# Mutating a minibinder against tetracycline repressor protein class H

The target, tetracycline repressor protein class H: MPEARTPLTRERVLAAALELADADGLSALSMRRLGQALGVEAMSLYNHVPNKAAILDGLVDLVFAEIELPTPGEPWKDALRRRTHAARAVLMRHPWAIGLMDSRRSPGLATLRHHDAVIGCLRLGGFTVAGAAHAFSLIDSYLYGFVLQHQALPFDGEDELAEVGGQIMEGLPEGAFPHFVELATEHALQPGYDFGDEFAIGLEVVLDGIERAATWQ

The starting binder, 91 residues long: SQEELEQWRRVIKNFVAMINNPYIETEDLEDVAVAAAEYVEHLKRVLKDLDDAGDDSADGIYFEREAKKFLKQYQKALKKAQKVLEKRAKQ

Backbone model:
């Protein structure tokens, strides 16, 4: 028996859009390509989503829905450490998402639920309203800045790092940039170096600083 | 059906908004034009089916009247989208 097609829904449109963006990047996302992926005319897509901007809003909301929420009653530092590591992992799985997050005008329910849970975690942890805002902003500034920096690296993995690093070092004037050369040779180009390991180191500094900010609590 | 009328009304409103946006990407505007053309052909088929059925009830007359109004709106949107695309192609 031939399988019946599942009825088109907003959820199916967004799921297909997510797969297309993950596979081919955000520039591959068009209503035409999405219709092709779903086996429908473009007209049918517009019955379920008003425009491409609404699809992008929905994709950001799906990304937030993947991020583990802080657990109610958990100490704020442990909860936000775990949430922020989860958020990084999700953003690395969806490389296109970070660029969209600062341009959305209509946050979805999963986005709002996530923000509310983080704020609630801080407030229950004894932070003032202003302190919670400061802490949340600082944590996410670190998270987003790190993810952007990590994604912009001109290499993926130890072998490619060694190749790119070697090419850069060969091109330098002798004796120039001594601090750059020292950092590269004694840290970044050492065997086993993974830029991703810097995330946890920096996050602990951020969380420790927030904890010591007595006027925020 | 009433659901169809609400759907046609919602979609044309969205198309007009996108066509009037001067910052819309050309590829996105092309997609709107394709969908508008598909709606024009869809509404032509609906009107032909209504004519063939000959439904003289108050509901049938009202639905046919609304379908004709929407056909004109989608035709106008399609023409405007094509005009904007033609202008961009000359740049």
């Amino acid at each position: 028996m031939p399988e019946a097609r599942t009825p088109l829904t907003r959820e199916r449109v967004l799921a297909a859009a997510l797969e297309l963006a993950d596979a081919d990047g955000l520039s591959a996302l068009s209503m035409r390509r999405l219709g092709q992926a779903l086996g429908v005319e473009a007209m049918s897509l517009y019955n379920h989503v008003p425009n491409k901007a609404a699809i992008l809003d929905g994709l950001v909301d799906l990304v937030f829905a993947e991020i583990e929420l802080p657990t109610p009653g958990e100490p704020w530092k442990d909860a936000l450490r775990r949430r922020t590591h989860a958020a990084r992992a999700v953003l690395m799985r969806h490389p296109w998402a970070i660029g969209l997050m600062d341009s959305r005008r209509s946050p979805g329910l999963a986005t709002l639920r996530h923000h509310d849970a983080v704020i609630g975690c801080l407030r229950l942890g004894g932070f003032t309203v202003a302190g919670a805002a400061h802490a949340f902003s600082l944590i996410d500034s670190y998270l987003y800045g790190f993810v952007l920096q990590h994604q912009a690296l001109p290499f993926d993995g130890e072998d490619e790092l060694a190749e790119v690093g070697g090419q850069i070092m060969e091109g330098l004037p002798e004796g120039a940039f001594p601090h750059f050369v020292e950092l590269a040779t004694e840290h970044a180009l050492q065997p086993g170096y993974d830029f991703g390991d810097e995330f946890a180191i920096g996050l602990e500094v951020v969380l420790d600083g927030i904890e010591r900010a007595a006027t925020w609590q | 059906s009433q659901e169809e009328l609400e759907q046609w009304r919602r979609v044309i409103k969205n198309f007009v908004a996108m066509i009037n946006n001067p910052y819309i990407e050309t590829e996105d505007l092309e997609d709107v034009a394709v969908a508008a053309a598909e709606y024009v052909e869809h509404l032509k088929r609906v009107l032909k089916d209504l004519d063939d059925a000959g439904d003289d009830s108050a509901d049938g007359i009202y639905f046919e009247r609304e379908a004709k109004k929407f056909l004109k709106q989608y035709q106008k949107a399609l023409k405007k989208a094509q005009k904007v695309l033609e202008k961009r192609a000359k740049q």

The binder's first two helices face a mostly helical site, where the target offers hydrophobic surface at Met31, Ala42, Met43 and Tyr46, amide side chains at Asn47 and Asn51, and charges at Arg32, Glu41 and Lys52. Below, residues belong to the binder unless assigned to the target.

All structures and binding outcomes here are computed predictions, with no measured affinity behind them.

## Arg10Ala and Phe15Ile

Q: Is pairing Arg10Ala with Phe15Ile harmful or helpful?

A: Very harmful, the prediction suggests. On helix 1, Arg10 originally hydrogen-bonds to the backbone of target Asn47, while Phe15 rests against target Tyr46. The candidate cannot be placed reliably on the target. Losing the long hydrogen-bond donor, the aromatic ring or both may be responsible.

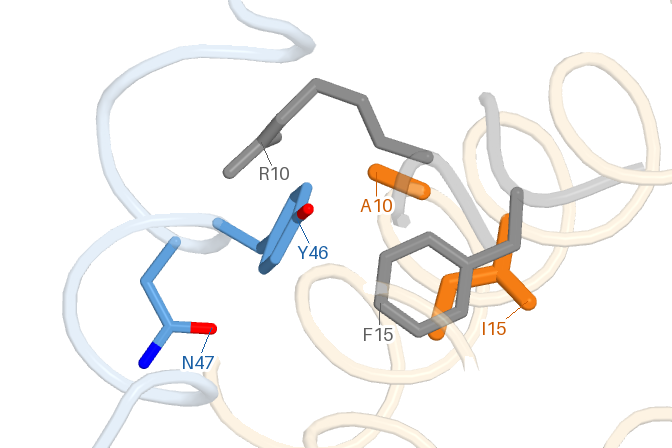
Arg10Ala and Phe15Ile near target Tyr46 and Asn47, with old side chains gray, new ones orange and target residues blue. Here and below, any dashes link polar atoms that lie close in one sampled model; the description keeps to bonds found in a majority of the models.

## Phe15Leu, Asp31Asn and Val34Ala

Q: How does the Phe15Leu, Asp31Asn and Val34Ala candidate stack up against the best design so far?

A: Far behind in predicted binding, with no dependable bound structure. Phe15 gives up its ring beside target Tyr46. On helix 2, Asp31, which hydrogen-bonds to target Met31's backbone, loses its charge, and Val34, which only grazes target Ala42, shrinks.

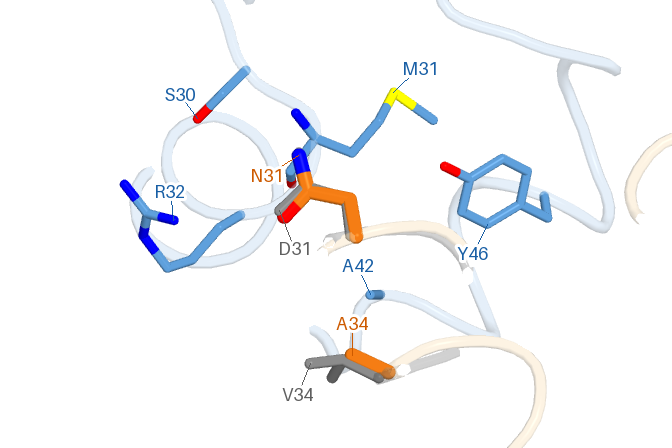
Asp31Asn and Val34Ala overlaid on the earlier pose, near target Met31, Arg32 and Ala42.

## Gln7Thr, Asp28Asn and Ala35Ser

Q: What happens to binding with Gln7Thr, Asp28Asn and Ala35Ser?

A: It is predicted to fall sharply, and the binder's placement becomes uncertain. Threonine shortens the side chain touching target Asn47, asparagine cannot keep the salt bridge to target Lys52, and serine adds polarity where Ala35 meets target Ala42 and Tyr46.

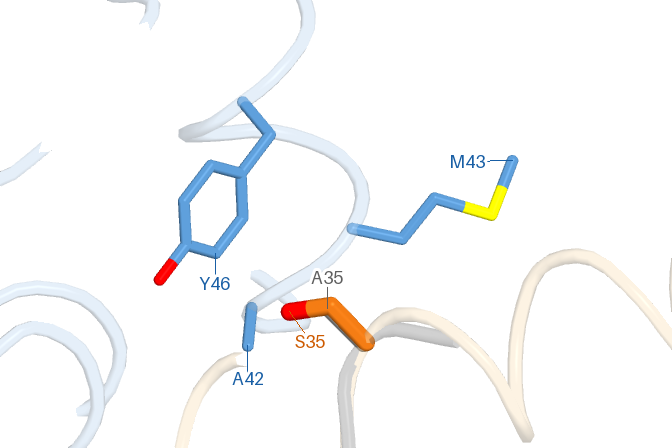
Ala35Ser overlaid on the earlier pose, near target Ala42, Met43 and Tyr46.

## Val11Thr, Met18Gln and Glu27Asp

Q: Do Val11Thr, Met18Gln and Glu27Asp push affinity up or down?

A: Neither, it seems: predicted affinity stays about level. Polar Thr11 and Gln18 only brush target Tyr46, where their predecessors pack, and Ala35 loses target Ala42. Asp27 keeps the salt bridge to target Arg32, which also gains a bridge from Glu30 and packing from Asp31, perhaps compensating. The starting design stays.

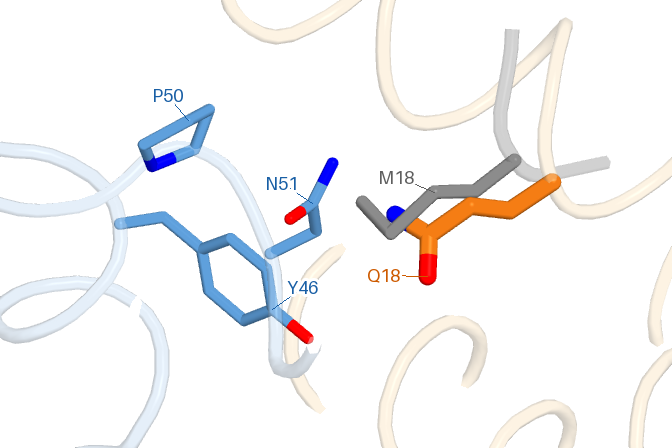
Met18Gln near target Tyr46, Pro50 and Asn51.

## Glu27Tyr, Asp31Gln and His42Phe

Q: Do Glu27Tyr, Asp31Gln and His42Phe improve recognition of the target?

A: No, predicted recognition worsens greatly, and no trustworthy complex emerges. The acids contacting target Arg32 and Met31 both become neutral, possibly weakening attraction to that positively charged corner. Phenylalanine's own effect, where His42 touches target Met43, cannot be separated out.

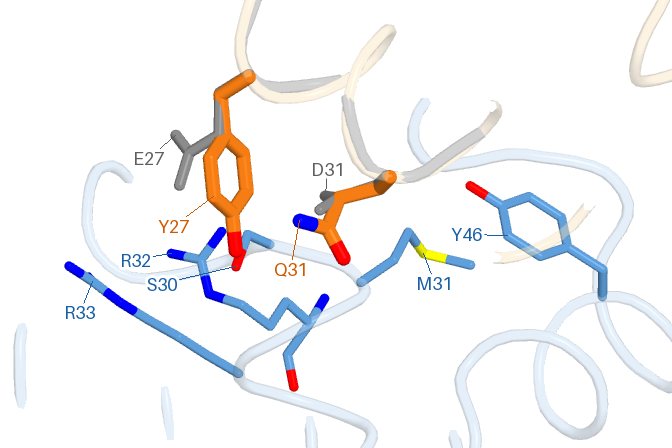
Glu27Tyr and Asp31Gln overlaid on the earlier pose, near target Met31, Arg32 and Arg33.

## Met18Gly, Ala35Glu and Glu38Tyr

Q: Would a candidate with Met18Gly, Ala35Glu and Glu38Tyr outcompete the best design so far?

A: No, it is expected to lose badly, and its docking is unresolved. Glycine removes the side chain lying against target Tyr46 and Asn51, while glutamate may bury a charge in Ala35's hydrophobic spot. Tyrosine probably cannot reproduce Glu38's hydrogen bonds to the target backbone at Ala42 and Met43.

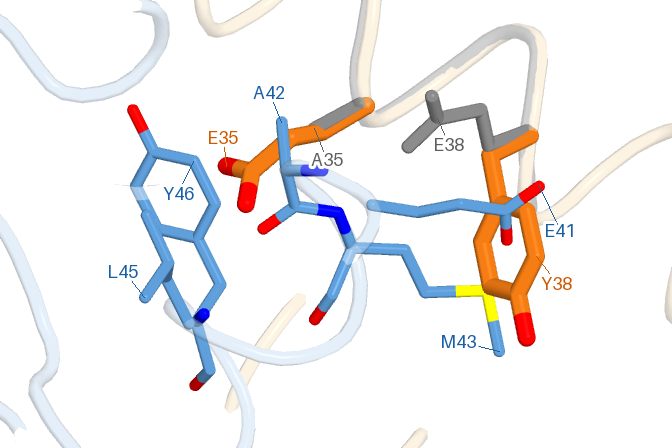
Ala35Glu and Glu38Tyr overlaid on the earlier pose, near target Ala42, Met43 and Tyr46.

## Asp28Tyr and Asp31Glu

Q: Are Asp28Tyr and Asp31Glu harmful or helpful?

A: Together, strongly harmful in the prediction, which settles on no convincing arrangement. Tyrosine removes the charge paired with target Lys52. Glu31 remains acidic, but its extra carbon may misalign the hydrogen bond to target Met31's backbone.

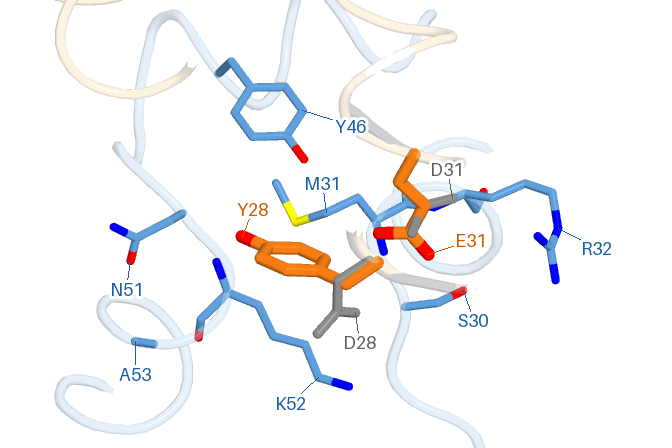
Asp28Tyr and Asp31Glu overlaid on the earlier pose, near target Met31, Arg32 and Lys52.

## Phe15Trp, Glu38Asp and Tyr39His

Q: How does the Phe15Trp, Glu38Asp and Tyr39His candidate compare with the best design so far?

A: Its computed binding trails far behind, and its contacts are uncertain. Tryptophan may crowd target Tyr46, and aspartate shortens the reach toward target Ala42 and Met43. Histidine replaces a tyrosine that touches target Met43 and hydrogen-bonds to target Asn47.

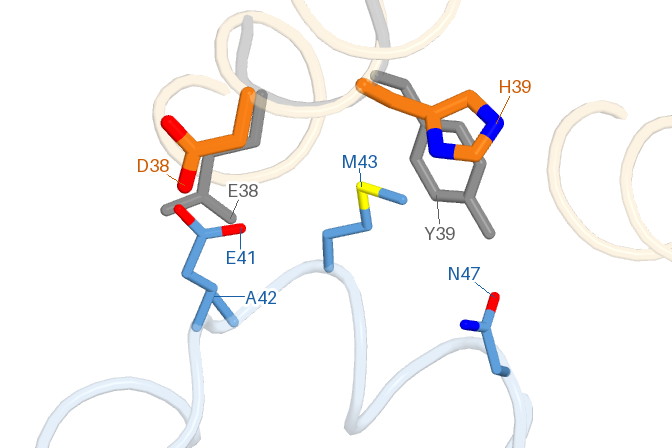
Glu38Asp and Tyr39His overlaid on the earlier pose, near target Ala42, Met43 and Asn47.

## Asp28Gln, Val32Ile and Glu38Lys

Q: What becomes of binding with Asp28Gln, Val32Ile and Glu38Lys?

A: Modelled binding drops steeply, leaving no reliable pose. Glutamine forfeits the salt bridge to target Lys52, and isoleucine adds bulk near target Tyr46. Lysine might seem a good partner for target Glu41, but its side chain cannot accept backbone hydrogen bonds as Glu38 does.

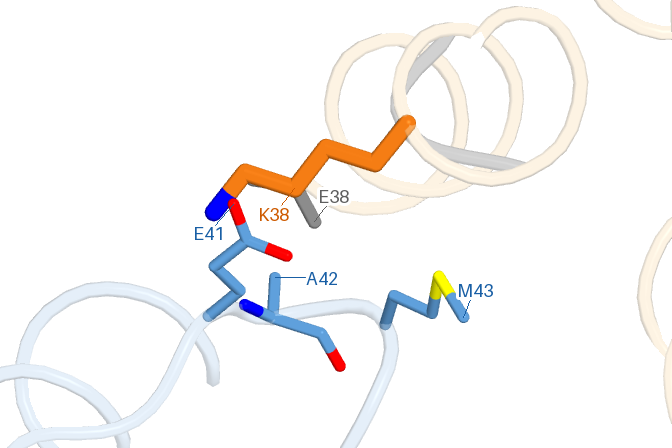
Glu38Lys overlaid on the earlier pose, near target Glu41, Ala42 and Met43.

## Glu27Asp and Val32Met

Q: Which way do Glu27Asp and Val32Met move affinity?

A: Down, by prediction, with the bound geometry in doubt. Asp27 keeps its bridge to target Arg32 in the fourth candidate, so suspicion leans toward methionine, which may be too long where valine just reaches target Tyr46.

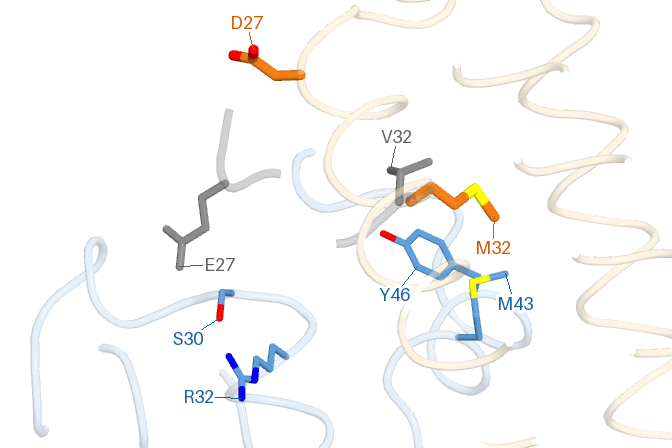
Glu27Asp and Val32Met near target Ser30, Arg32, Met43 and Tyr46.

## Asp28Glu and Val34Trp

Q: Do Asp28Glu and Val34Trp confer improved recognition?

A: Yes, predicted recognition improves greatly. Where valine only skims target Ala42, Trp34 spreads across target Met31, Arg32 and Ala42, plausibly filling unused space. Glu28 trades the salt bridge with target Lys52 for packing and a backbone hydrogen bond. Neither mutation is tested alone.

Elsewhere, Arg10, Asn14 and Glu30 gain hydrogen bonds to target Asn47, Pro50 and Arg32, respectively, while Ala35 loses target Ala42 and Tyr39 loses its bond to target Asn47. This becomes the best design so far, and both mutations carry forward.

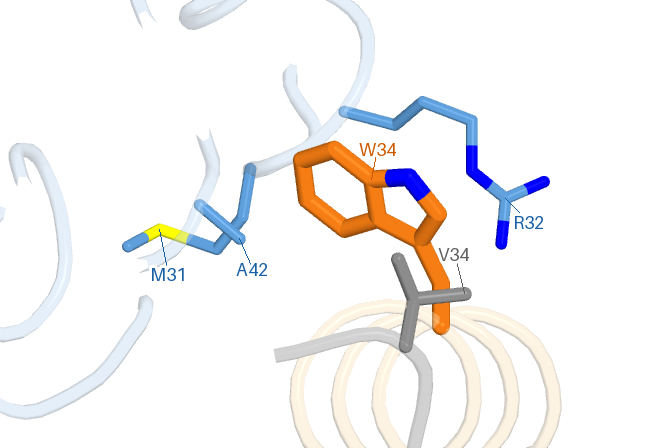
Val34Trp near target Met31, Arg32 and Ala42.

## Gln7Met and Arg10Lys

Q: Would adding Gln7Met and Arg10Lys let a candidate outcompete the best design so far?

A: No, it is predicted to lose. Met7 still touches target Asn47 but lacks glutamine's hydrogen bond to target Met43's backbone. Lys10 holds target Asn47's backbone but drops arginine's bond to its side chain. These losses may explain the decline. Meanwhile, Tyr39 replaces Glu38 in bonding to target Met43's backbone.

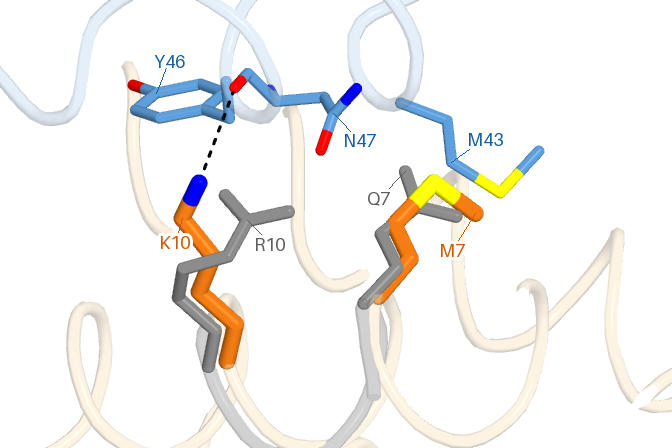
Gln7Met and Arg10Lys near target Met43, Tyr46 and Asn47.

## Gln7Asp, Val11Thr and Asp31Pro

Q: Do Gln7Asp, Val11Thr and Asp31Pro harm or help?

A: They harm predicted binding severely, and no clear binding mode remains. Proline may distort helix 2, and it removes the acid engaging target Met31's backbone and target Arg32. The other mutations add charge near target Asn47 and polarity near target Tyr46, although the fourth candidate tolerates Val11Thr.

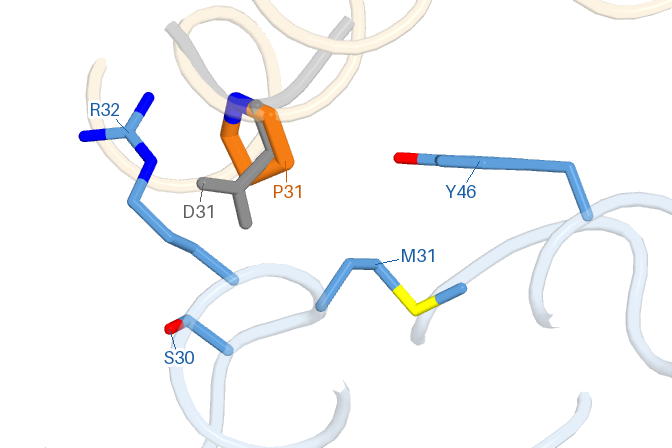
Asp31Pro overlaid on the earlier pose, near target Ser30, Met31 and Arg32.

## Glu28Asp and Glu38Asp

Q: Where do Glu28Asp and Glu38Asp leave binding relative to the best design so far?

A: Far behind, as modelled. Asp28 scarcely reaches target Lys52, Asp38 keeps target Ala42 but loses target Met43, and Asn14 stops packing against target Pro50. Charge is unchanged, so length probably matters at one or both positions.

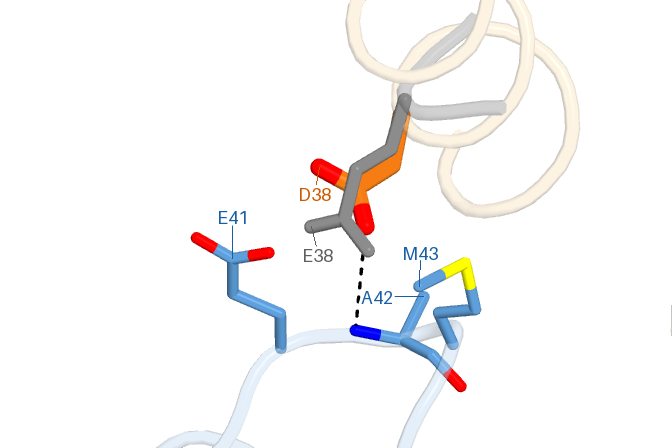
Glu38Asp near target Glu41, Ala42 and Met43.

## Asn14Asp, Phe15Met and Glu30Ala

Q: What happens to binding with Asn14Asp, Phe15Met and Glu30Ala?

A: A large drop is predicted. Aspartate cannot donate asparagine's hydrogen bond to target Pro50's backbone, Met15 loses steady contact with target Tyr46, and the backbone of Ala30 no longer bonds to target Arg32. Glu38 also loses its bond to target Met43. Loosening along both helices may add up.

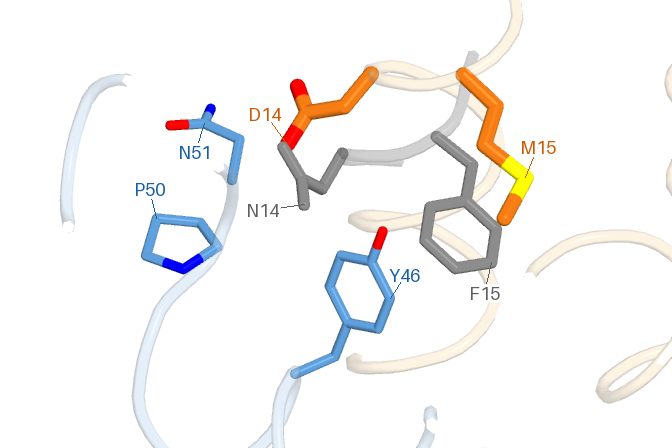
Asn14Asp and Phe15Met near target Tyr46, Pro50 and Asn51.

## Arg10Glu and Asn14Tyr

Q: Do Arg10Glu and Asn14Tyr send affinity up or down?

A: Far down, the prediction says. Glu10 loses arginine's hydrogen bonds to target Asn47, and Tyr14 leaves target Pro50 for target Tyr46 and Asn51. Glu28's bond to target Lys52 also goes. New hydrogen bonds from Gln7 and Asp31 apparently do not compensate.

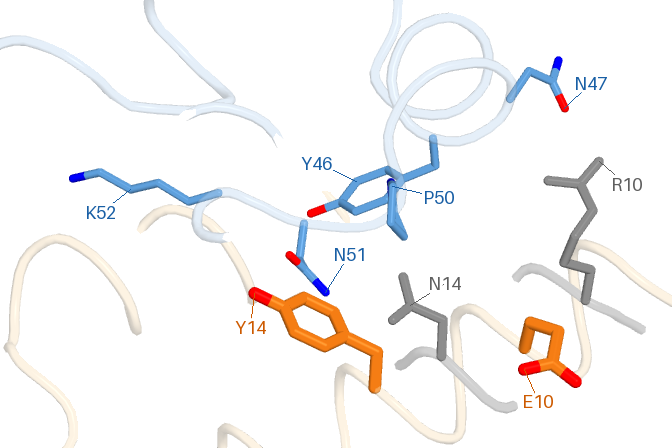
Arg10Glu and Asn14Tyr near target Tyr46, Asn47, Pro50 and Asn51.

## Tyr39Ser, His42Tyr and Gln75Lys

Q: Is recognition improved by Tyr39Ser, His42Tyr and Gln75Lys?

A: Yes, predicted recognition improves, and all three are kept. Tyr42 retains histidine's contact with target Met43 and adds target Glu41. The smaller Ser39 still touches target Met43 and may make room for Trp8, which now reaches it too. Val11 and Met18 gain packing against target Asn47 and Tyr46, respectively, while Glu38 loses its bond to target Met43. Position 75, on helix 3, has no lasting target contact before or after, so contacts explain no role for it.

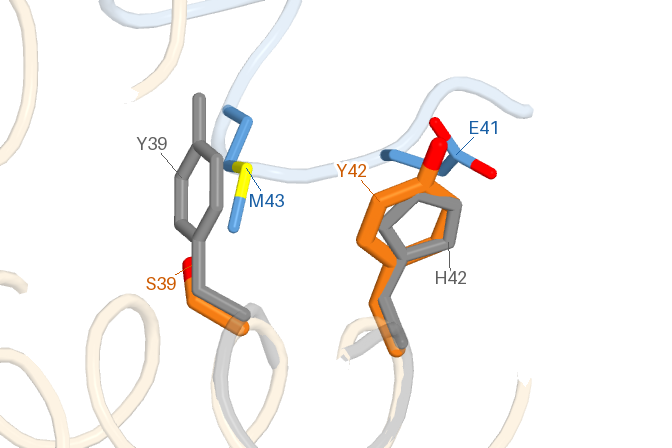
Tyr39Ser and His42Tyr near target Glu41 and Met43, with the old binder overlaid on the new pose.

## What this target wants from a binder

The best design overall carries Asp28Glu, Val34Trp, Tyr39Ser, His42Tyr and Gln75Lys. Its interface is confidently modelled, and its predicted binding far exceeds that of the start.

Its sequence: SQEELEQWRRVIKNFVAMINNPYIETEELEDVAWAAAESVEYLKRVLKDLDDAGDDSADGIYFEREAKKFLKQYKKALKKAQKVLEKRAKQ

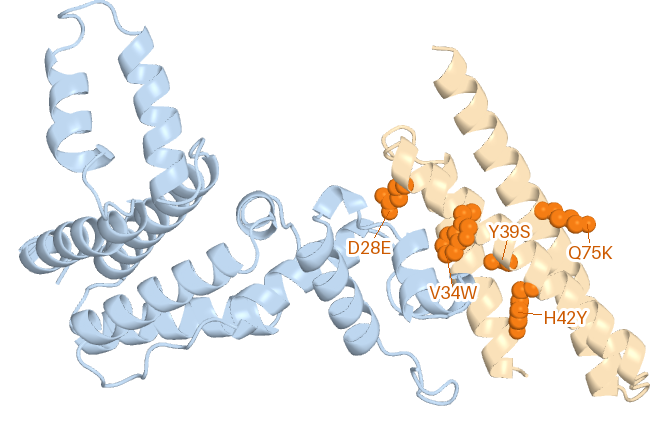
The final complex, with the target pale blue, the binder pale orange and mutated side chains as orange spheres.

Because mutations come in groups, preferences at single positions are inferences. The predictions favor broad hydrophobic coverage: a large aromatic at 34 over target Met31, Arg32 and Ala42, with Val11, Phe15, Met18 and a small Ala35 around target Tyr46. Beside target Met43, they favor a small residue at 39 together with tyrosine at 42, joined by Trp8, Leu43 and Tyr74.

They also favor hydrogen bonds to the target's backbone: glutamate at 28 for target Lys52, aspartate at 31 for target Met31, glutamate at 38 for target Ala42, and asparagine at 14 for target Pro50. Arginine at 10 and glutamine at 7 suit target Asn47.

Positions 11, 18 and 27 appear to tolerate some change. The predictions argue against combinations that replace Arg10, Phe15 or Asp31, shorten Glu38 or reverse its charge, neutralize position 28, enlarge Val32 or make Ala35 polar.